Mutating a minibinder against bacterial cytidine deaminase

The binder covers one face of a helix near the N-terminus of a bacterial cytidine deaminase, together with the loop leading into that helix and a neighbouring loop from much later in the chain. The patch has hydrophobic side chains in the middle and charged or polar ones around the rim.

Target sequence: MVESDYVPDESTLDLIKKAFNAKNNAYARYSGFKVGAVALTGDGSIFTGCNVENASYGLTMCAERVALFKAYSEGKRDIKTIVVIGETDDPISPCGACRQVILELAPEAEIVLVNRDMTKILKFKTAELLPYAFKL

Starting binder, 70 residues: RNFFGHKEALRMLKFTLEVYKDYFEEYGEGKDPKEFEYLKKKFEDAIDDYDKNGNYDRAIKARKELRDFL

At the start, binder helix 1 lies along target L13, I16, K17, F20 and M118, reaching target V7 and E10 at one end and target N21 and N24 at the other. Binder helix 3 meets the later loop at target R116 and D117. All structures and outcomes here are predictions, with no measured affinities behind them. Each mutant is compared with the parent sequence, meaning the best design so far.

1. N2I+M12V comes out far behind in the prediction. Binder N2 is a loop residue with no lasting target contact, while M12 in helix 1 rests against target L13. The mutant cannot be placed reliably on the target. Valine is shorter than methionine and less comfortable in a helix, which makes M12V the likelier cause, but the two mutations are not tested separately.

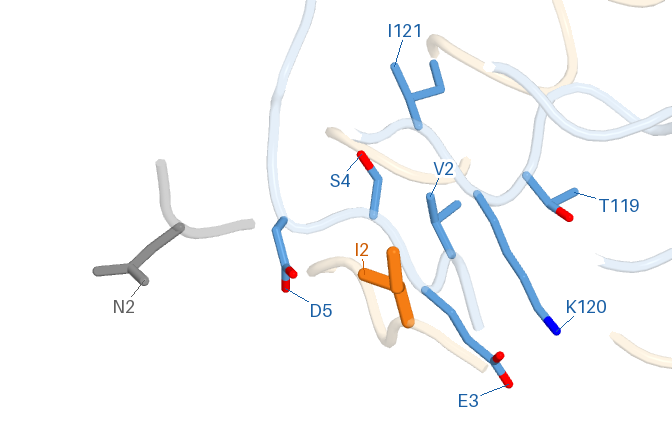
N2I with the mutant laid onto the parent's pose, showing the old side chain in gray, the new one in orange and target residues, including E3, S4 and K120, in blue. Throughout, dashed lines are the polar contacts of just the one model drawn; the description keeps to bonds found in a majority of the models.

2. R11E, in helix 1, falls behind the parent sequence in the prediction. The arginine forms a salt bridge with target E10 and a hydrogen bond to the backbone of target P8. Glutamate keeps neither and only grazes target V7, probably because it cannot donate that bond and is repelled by the target's E10. A new contact between binder F4 and target S4 does not compensate.

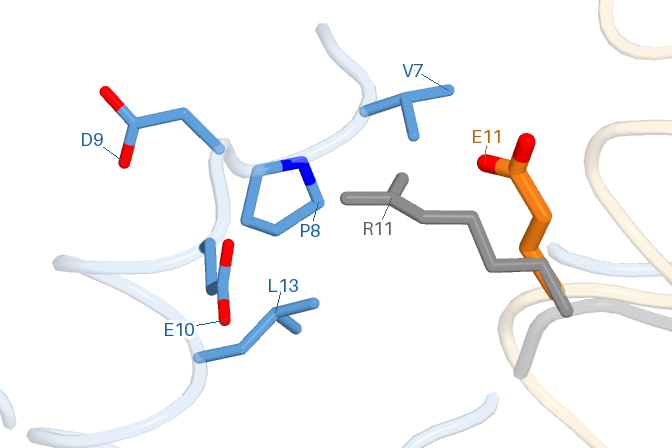
R11E beside target V7, P8, D9, E10 and L13.

3. E8N+I60M comes out ahead in the prediction and becomes the parent sequence. Binder position 8 in helix 1 lies against target V7 before and after, while position 60 in helix 3 goes from no regular contact to brushing target T119. The binder's N-terminal loop also engages, with F3 on target K120 and F4 on target T119 and I121, although Y23 loses its hydrogen bond to target N24. The added packing may explain the gain, but neither mutation can be credited alone.

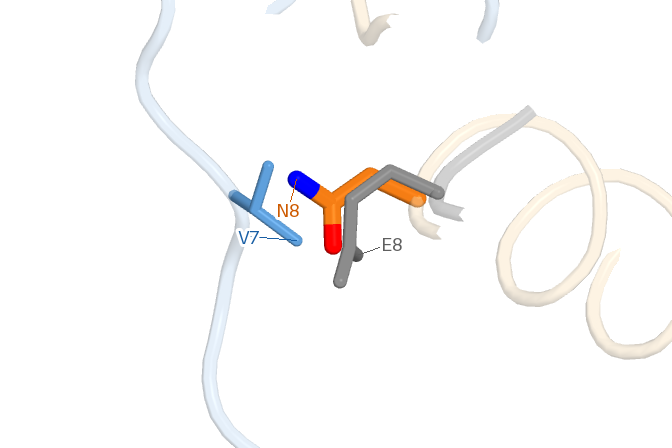
E8N next to target V7.

4. With Y20Q, the prediction puts the design far behind. The tyrosine in helix 1 packs against target F20, whereas glutamine finds no stable partner, and binder T16 also loses its contact with target M118. A flexible polar amide seems a poor replacement for an aromatic ring over this hydrophobic surface.

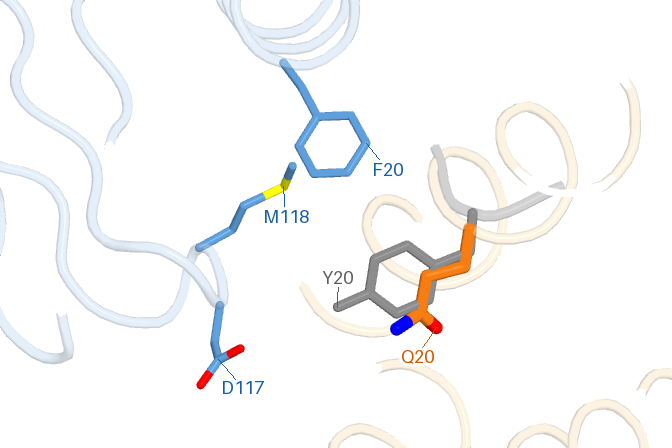
Y20Q with target F20, D117 and M118.

5. E26D+Y56F ends up behind in the prediction. In the parent sequence, E26 in helix 1 lightly touches target N21, and Y56 in helix 3 lightly touches target T119. With the acid shortened and the hydroxyl removed, both contacts disappear, and binder F4 comes off target I121. These small losses at the rim may add up, though their shares are unknown.

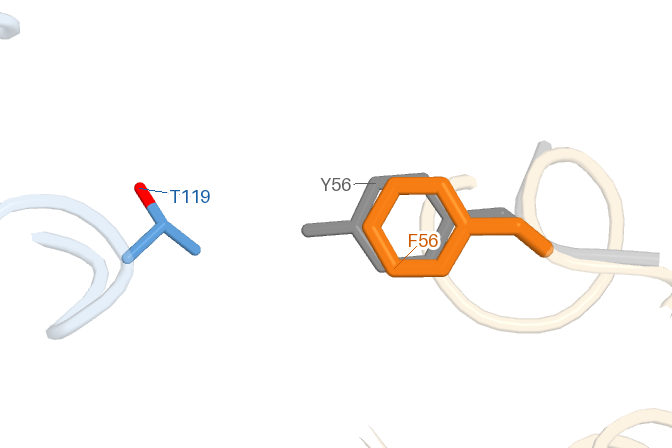
Y56F near target T119.

6. L13S moves ahead in the prediction and is carried forward. Neither leucine nor serine at this position in binder helix 1 keeps contact with the target. The visible difference is at binder R63, which trades its salt bridge with target D117 for a hydrogen bond to that residue's backbone and now lies against target T119. The binder's helices may settle differently, but any such effect is indirect.

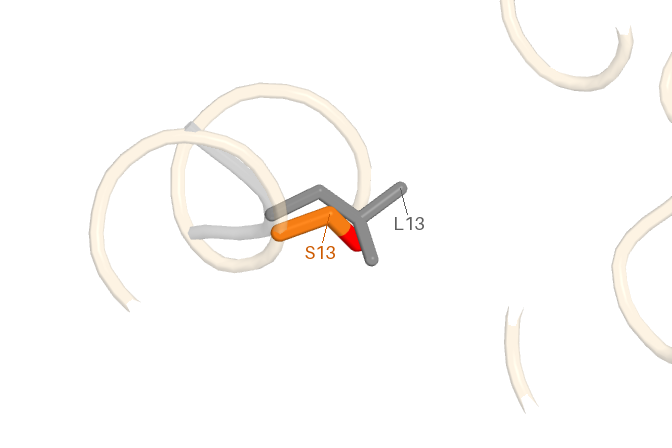
L13S on the binder, with no target residue close enough to draw.

7. E26R also comes out ahead in the prediction, joining E8N, I60M and L13S in the parent sequence. The glutamate, late in helix 1, has no persistent contact by this stage, and arginine just reaches target N21. One turn away, binder D22 gives up its salt bridge with target K17 and hydrogen bonds to target N21. The benefit plausibly comes from this rearranged polar edge, since the arginine's own contact is so light.

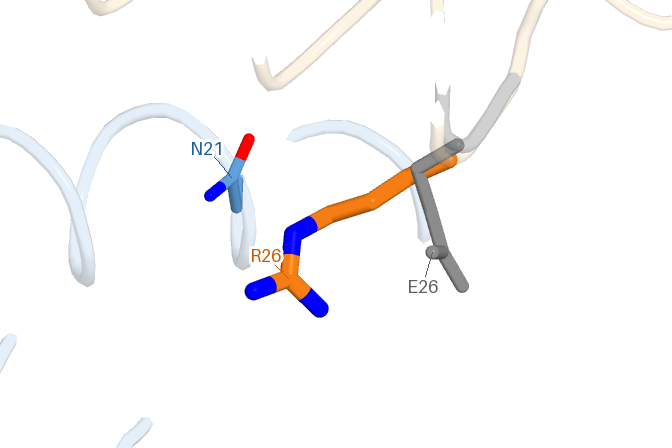
E26R beside target N21.

8. V19Y lands far behind in the prediction. The valine sits in the middle of binder helix 1, nestled among target K17, F20 and M118. With tyrosine there, no dependable binding mode emerges. The likely reason is that a space suited to a small branched side chain cannot take a large ring.

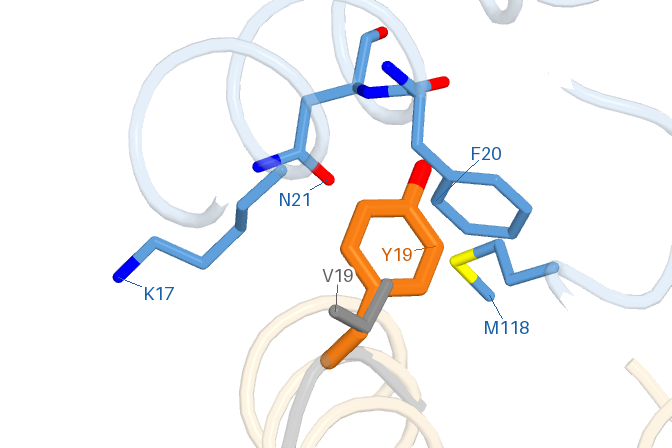
V19Y laid onto the parent's pose, among target K17, F20, N21 and M118.

9. F15E leaves the design far behind in the prediction. This helix 1 phenylalanine covers target L13, I16 and K17, whose long aliphatic stem can also serve as a packing surface. The glutamate mutant has no convincing placement, as might be expected when a charge replaces a ring on a largely nonpolar patch.

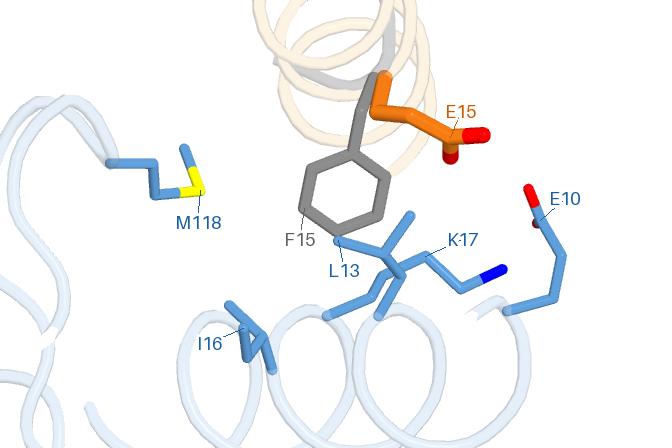
F15E laid onto the parent's pose, with target E10, L13, I16, K17 and M118.

10. The double mutant F15A+Y20I is far behind in the prediction too. It removes both the ring that covers target L13, I16 and K17 and the ring that now rests on target F20 and M118, and the modelled complex becomes uncertain. Both replacements are nonpolar, which suggests that size and shape matter as well, although either mutation could account for the result.

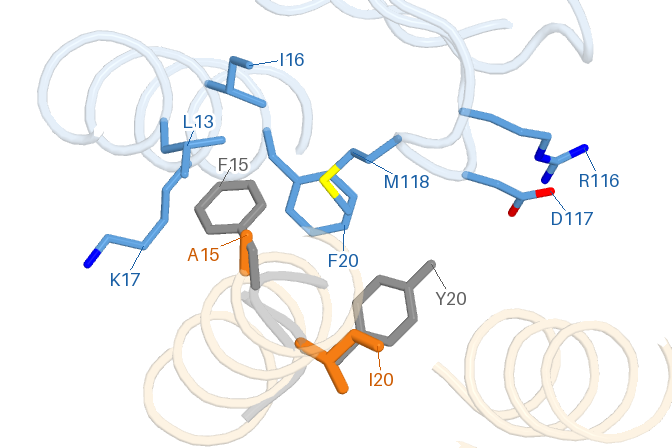
F15A+Y20I laid onto the parent's pose, facing target residues including L13, I16, F20 and M118.

11. F15S, on its own, comes out far behind in the prediction. Serine is too small to span target L13, I16 and K17 as phenylalanine does, and again the binder has no well-defined position. Since serine is neutral, charge cannot be the whole problem at binder position 15. Loss of the large hydrophobic ring fits glutamate, alanine and serine alike.

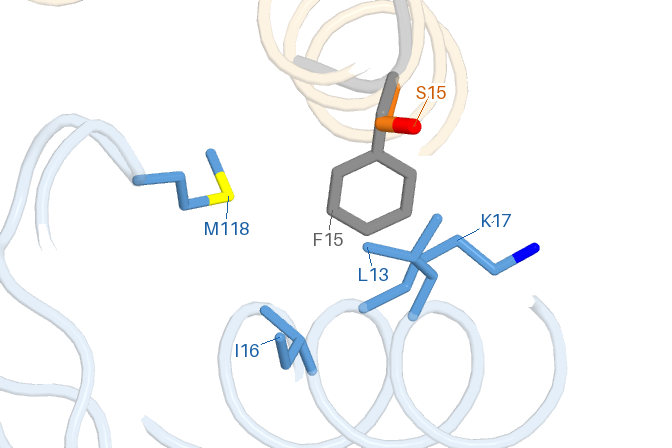
F15S laid onto the parent's pose, opposite target L13, I16, K17 and M118.

12. For V19A+R26S, the prediction places the mutant behind the parent sequence. Alanine only skims target K17, F20 and M118, where valine fits closely, and serine loses the arginine's light contact with target N21. Binder T16 and Y20 both come off target M118, D22 switches from target N21 back to its salt bridge with target K17, and F4 picks up target K120. An underfilled centre and an altered rim could both contribute.

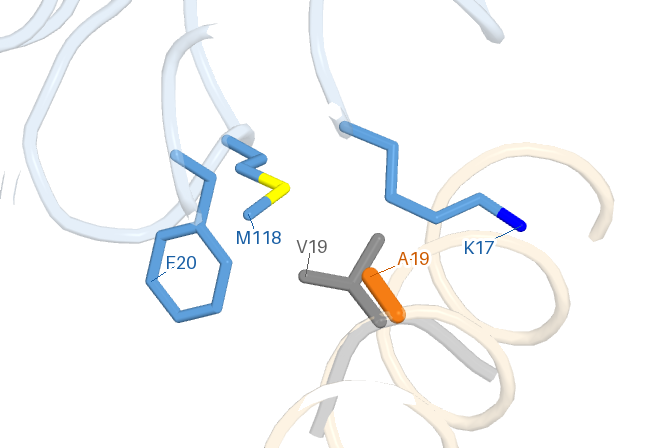
V19A among target K17, F20 and M118.

13. R11E+D22Y drops far behind in the prediction, and the binder shifts on the target. Binder position 11 loses its bonds to target P8 and E10 and merely brushes target L13. Position 22 leaves target K17 and N21, with the tyrosine lying against target F20 and N24 and hydrogen bonding to the latter. Binder N8, A9 and M12 find new partners in the target's early loop, while F4 leaves target T119 and I121. New contacts evidently need not make up for a disrupted arrangement.

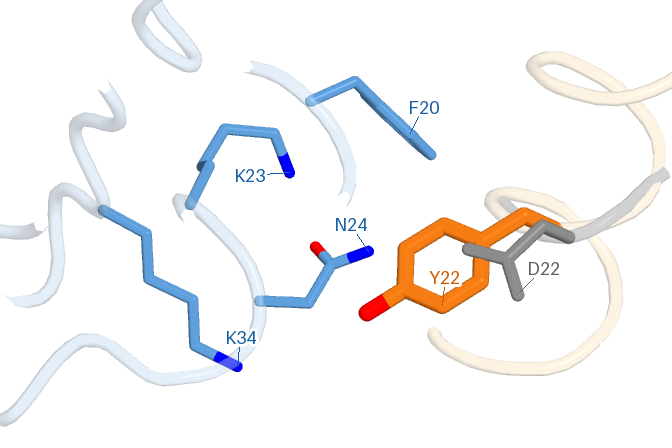
D22Y with the old binder laid onto the new pose, near target F20, K23, N24 and K34.

14. N8G comes out about level in the prediction, so the parent sequence keeps asparagine. Glycine retains only a trace of the contact with target V7, and binder R11 loses its hydrogen bond to the backbone of target P8. Neither interaction appears decisive, which hints that R11E suffers more from its charge reversal than from losing that bond.

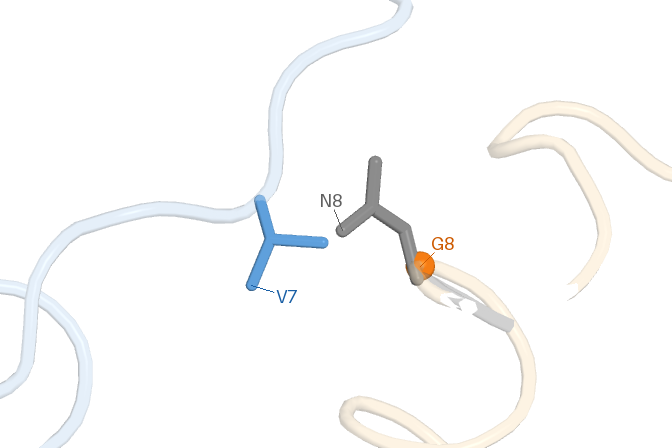
N8G next to target V7.

15. R26E+D51E comes out behind in the prediction. Binder position 51, in helix 2, stays clear of the target with either acid. Restoring glutamate at position 26 removes the touch on target N21, and binder D22 swaps its hydrogen bond there for the old salt bridge with target K17. This mirrors mutant 7, so R26E is the probable cause.

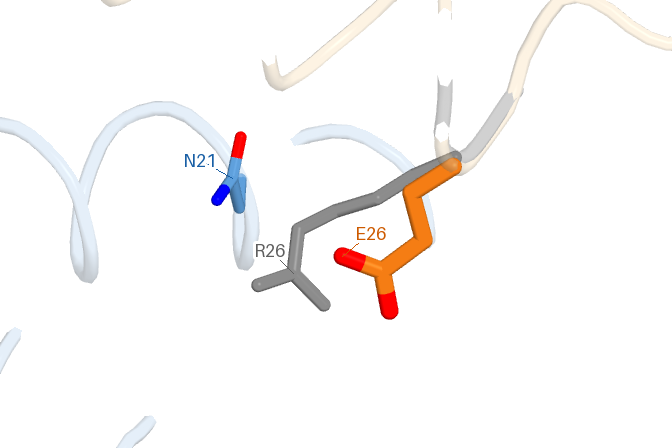
R26E beside target N21.

16. V19D puts the binder far behind in the prediction. Where valine fits against target K17, F20 and M118, aspartate yields no trustworthy complex. The nearby target lysine might look like a salt bridge partner, but burying a carboxylate beside phenylalanine and methionine probably costs too much. Together with the tyrosine and alanine mutants, this points to a nonpolar side chain of about valine's size.

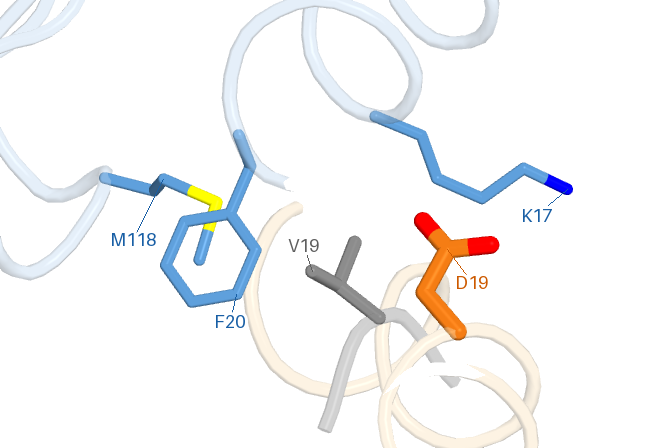
V19D laid onto the parent's pose, with target K17, F20 and M118.

17. R63L, in helix 3, finishes far behind in the prediction. Arginine lies along target D117 and T119 and donates a hydrogen bond to the backbone of the former. Leucine still meets target D117, but it cannot make that bond and no longer reaches target T119. Binder Y23 also loses its hydrogen bond to target N24, which the parent sequence has regained, while F4 gains contact with target M118. The target loop seems to favor arginine's reach and polar, positively charged tip.

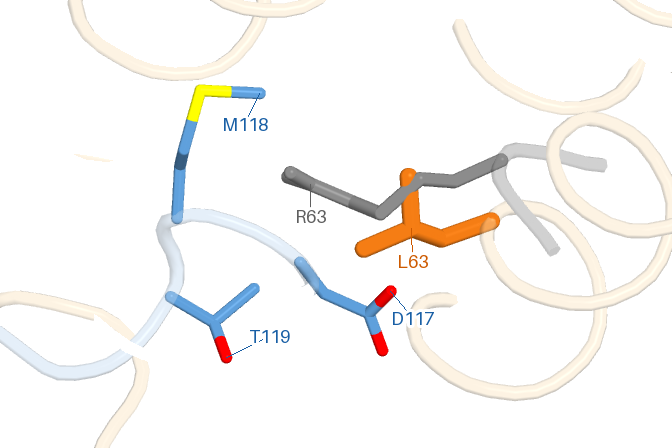
R63L against target D117, M118 and T119.

18. K61E makes essentially no difference in the prediction and is not kept. Neither residue at this helix 3 position has a sustained contact with the target, which is presumably why a charge reversal is tolerated here.

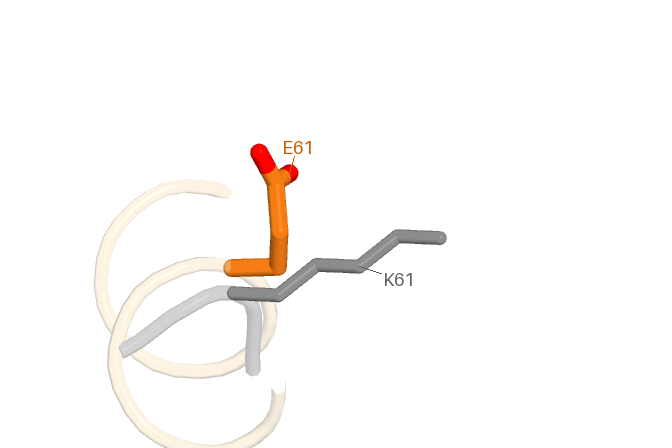
K61E on the binder, with no target residue near enough to draw.

19. F3L runs about even with the parent sequence in the prediction, and phenylalanine stays. Either side chain in this binder loop rests against target K120, so the contact appears not to require an aromatic ring.

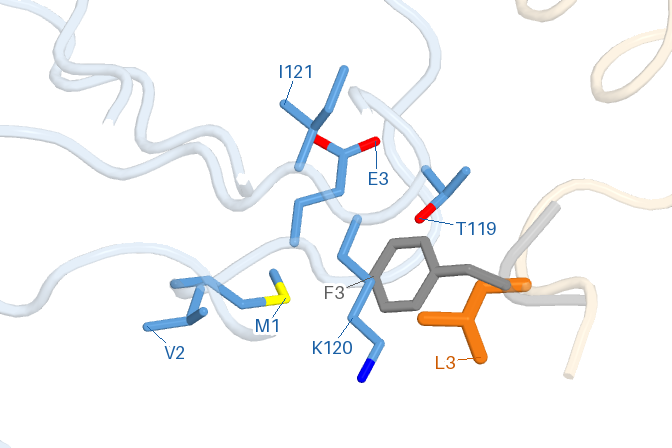
F3L with target M1, V2, E3, T119, K120 and I121.

The best design overall is mutant 7, which carries E8N+L13S+E26R+I60M. It comes out far ahead of the starting binder in the prediction, and its interface is modelled with confidence.

Final sequence: RNFFGHKNALRMSKFTLEVYKDYFERYGEGKDPKEFEYLKKKFEDAIDDYDKNGNYDRAMKARKELRDFL

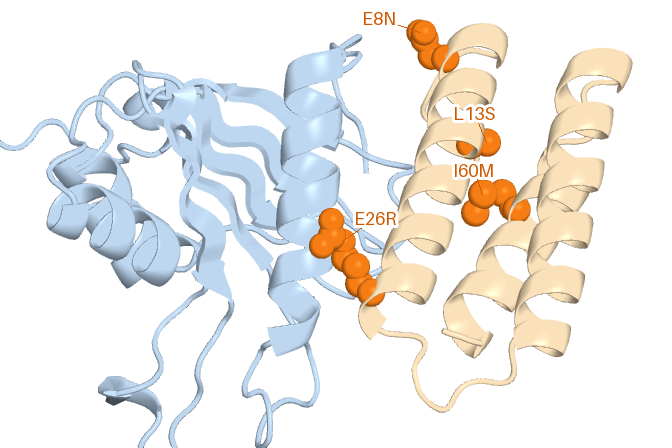
The whole final complex, with the target in pale blue, the binder in pale orange and side chains that differ from the start as orange spheres.

The predictions favor a binder helix with a closely fitted hydrophobic centre. That means a large ring at binder position 15 over target L13, I16 and K17, a compact valine at 19 among target K17, F20 and M118, and an aromatic residue at 20 against target F20 and M118. Binder M12 on target L13 may matter too, though it is changed only in a double mutant.

Around that centre, they favor arginine at binder position 11 facing target E10, at 63 reaching the backbone of target D117, and at 26, where it accompanies a hydrogen bond from binder D22 to target N21. The best model also has binder F3, F4 and M60 covering target T119 to I121, and binder Y23 and Y27 around target N24. Binder positions 3, 8 and 61 tolerate the single mutations tried. The changes to avoid, on these predictions, are small or polar replacements for the central rings, a bulky or charged residue at binder position 19, an acid at 11 or 26, and leucine in place of the arginine at 63.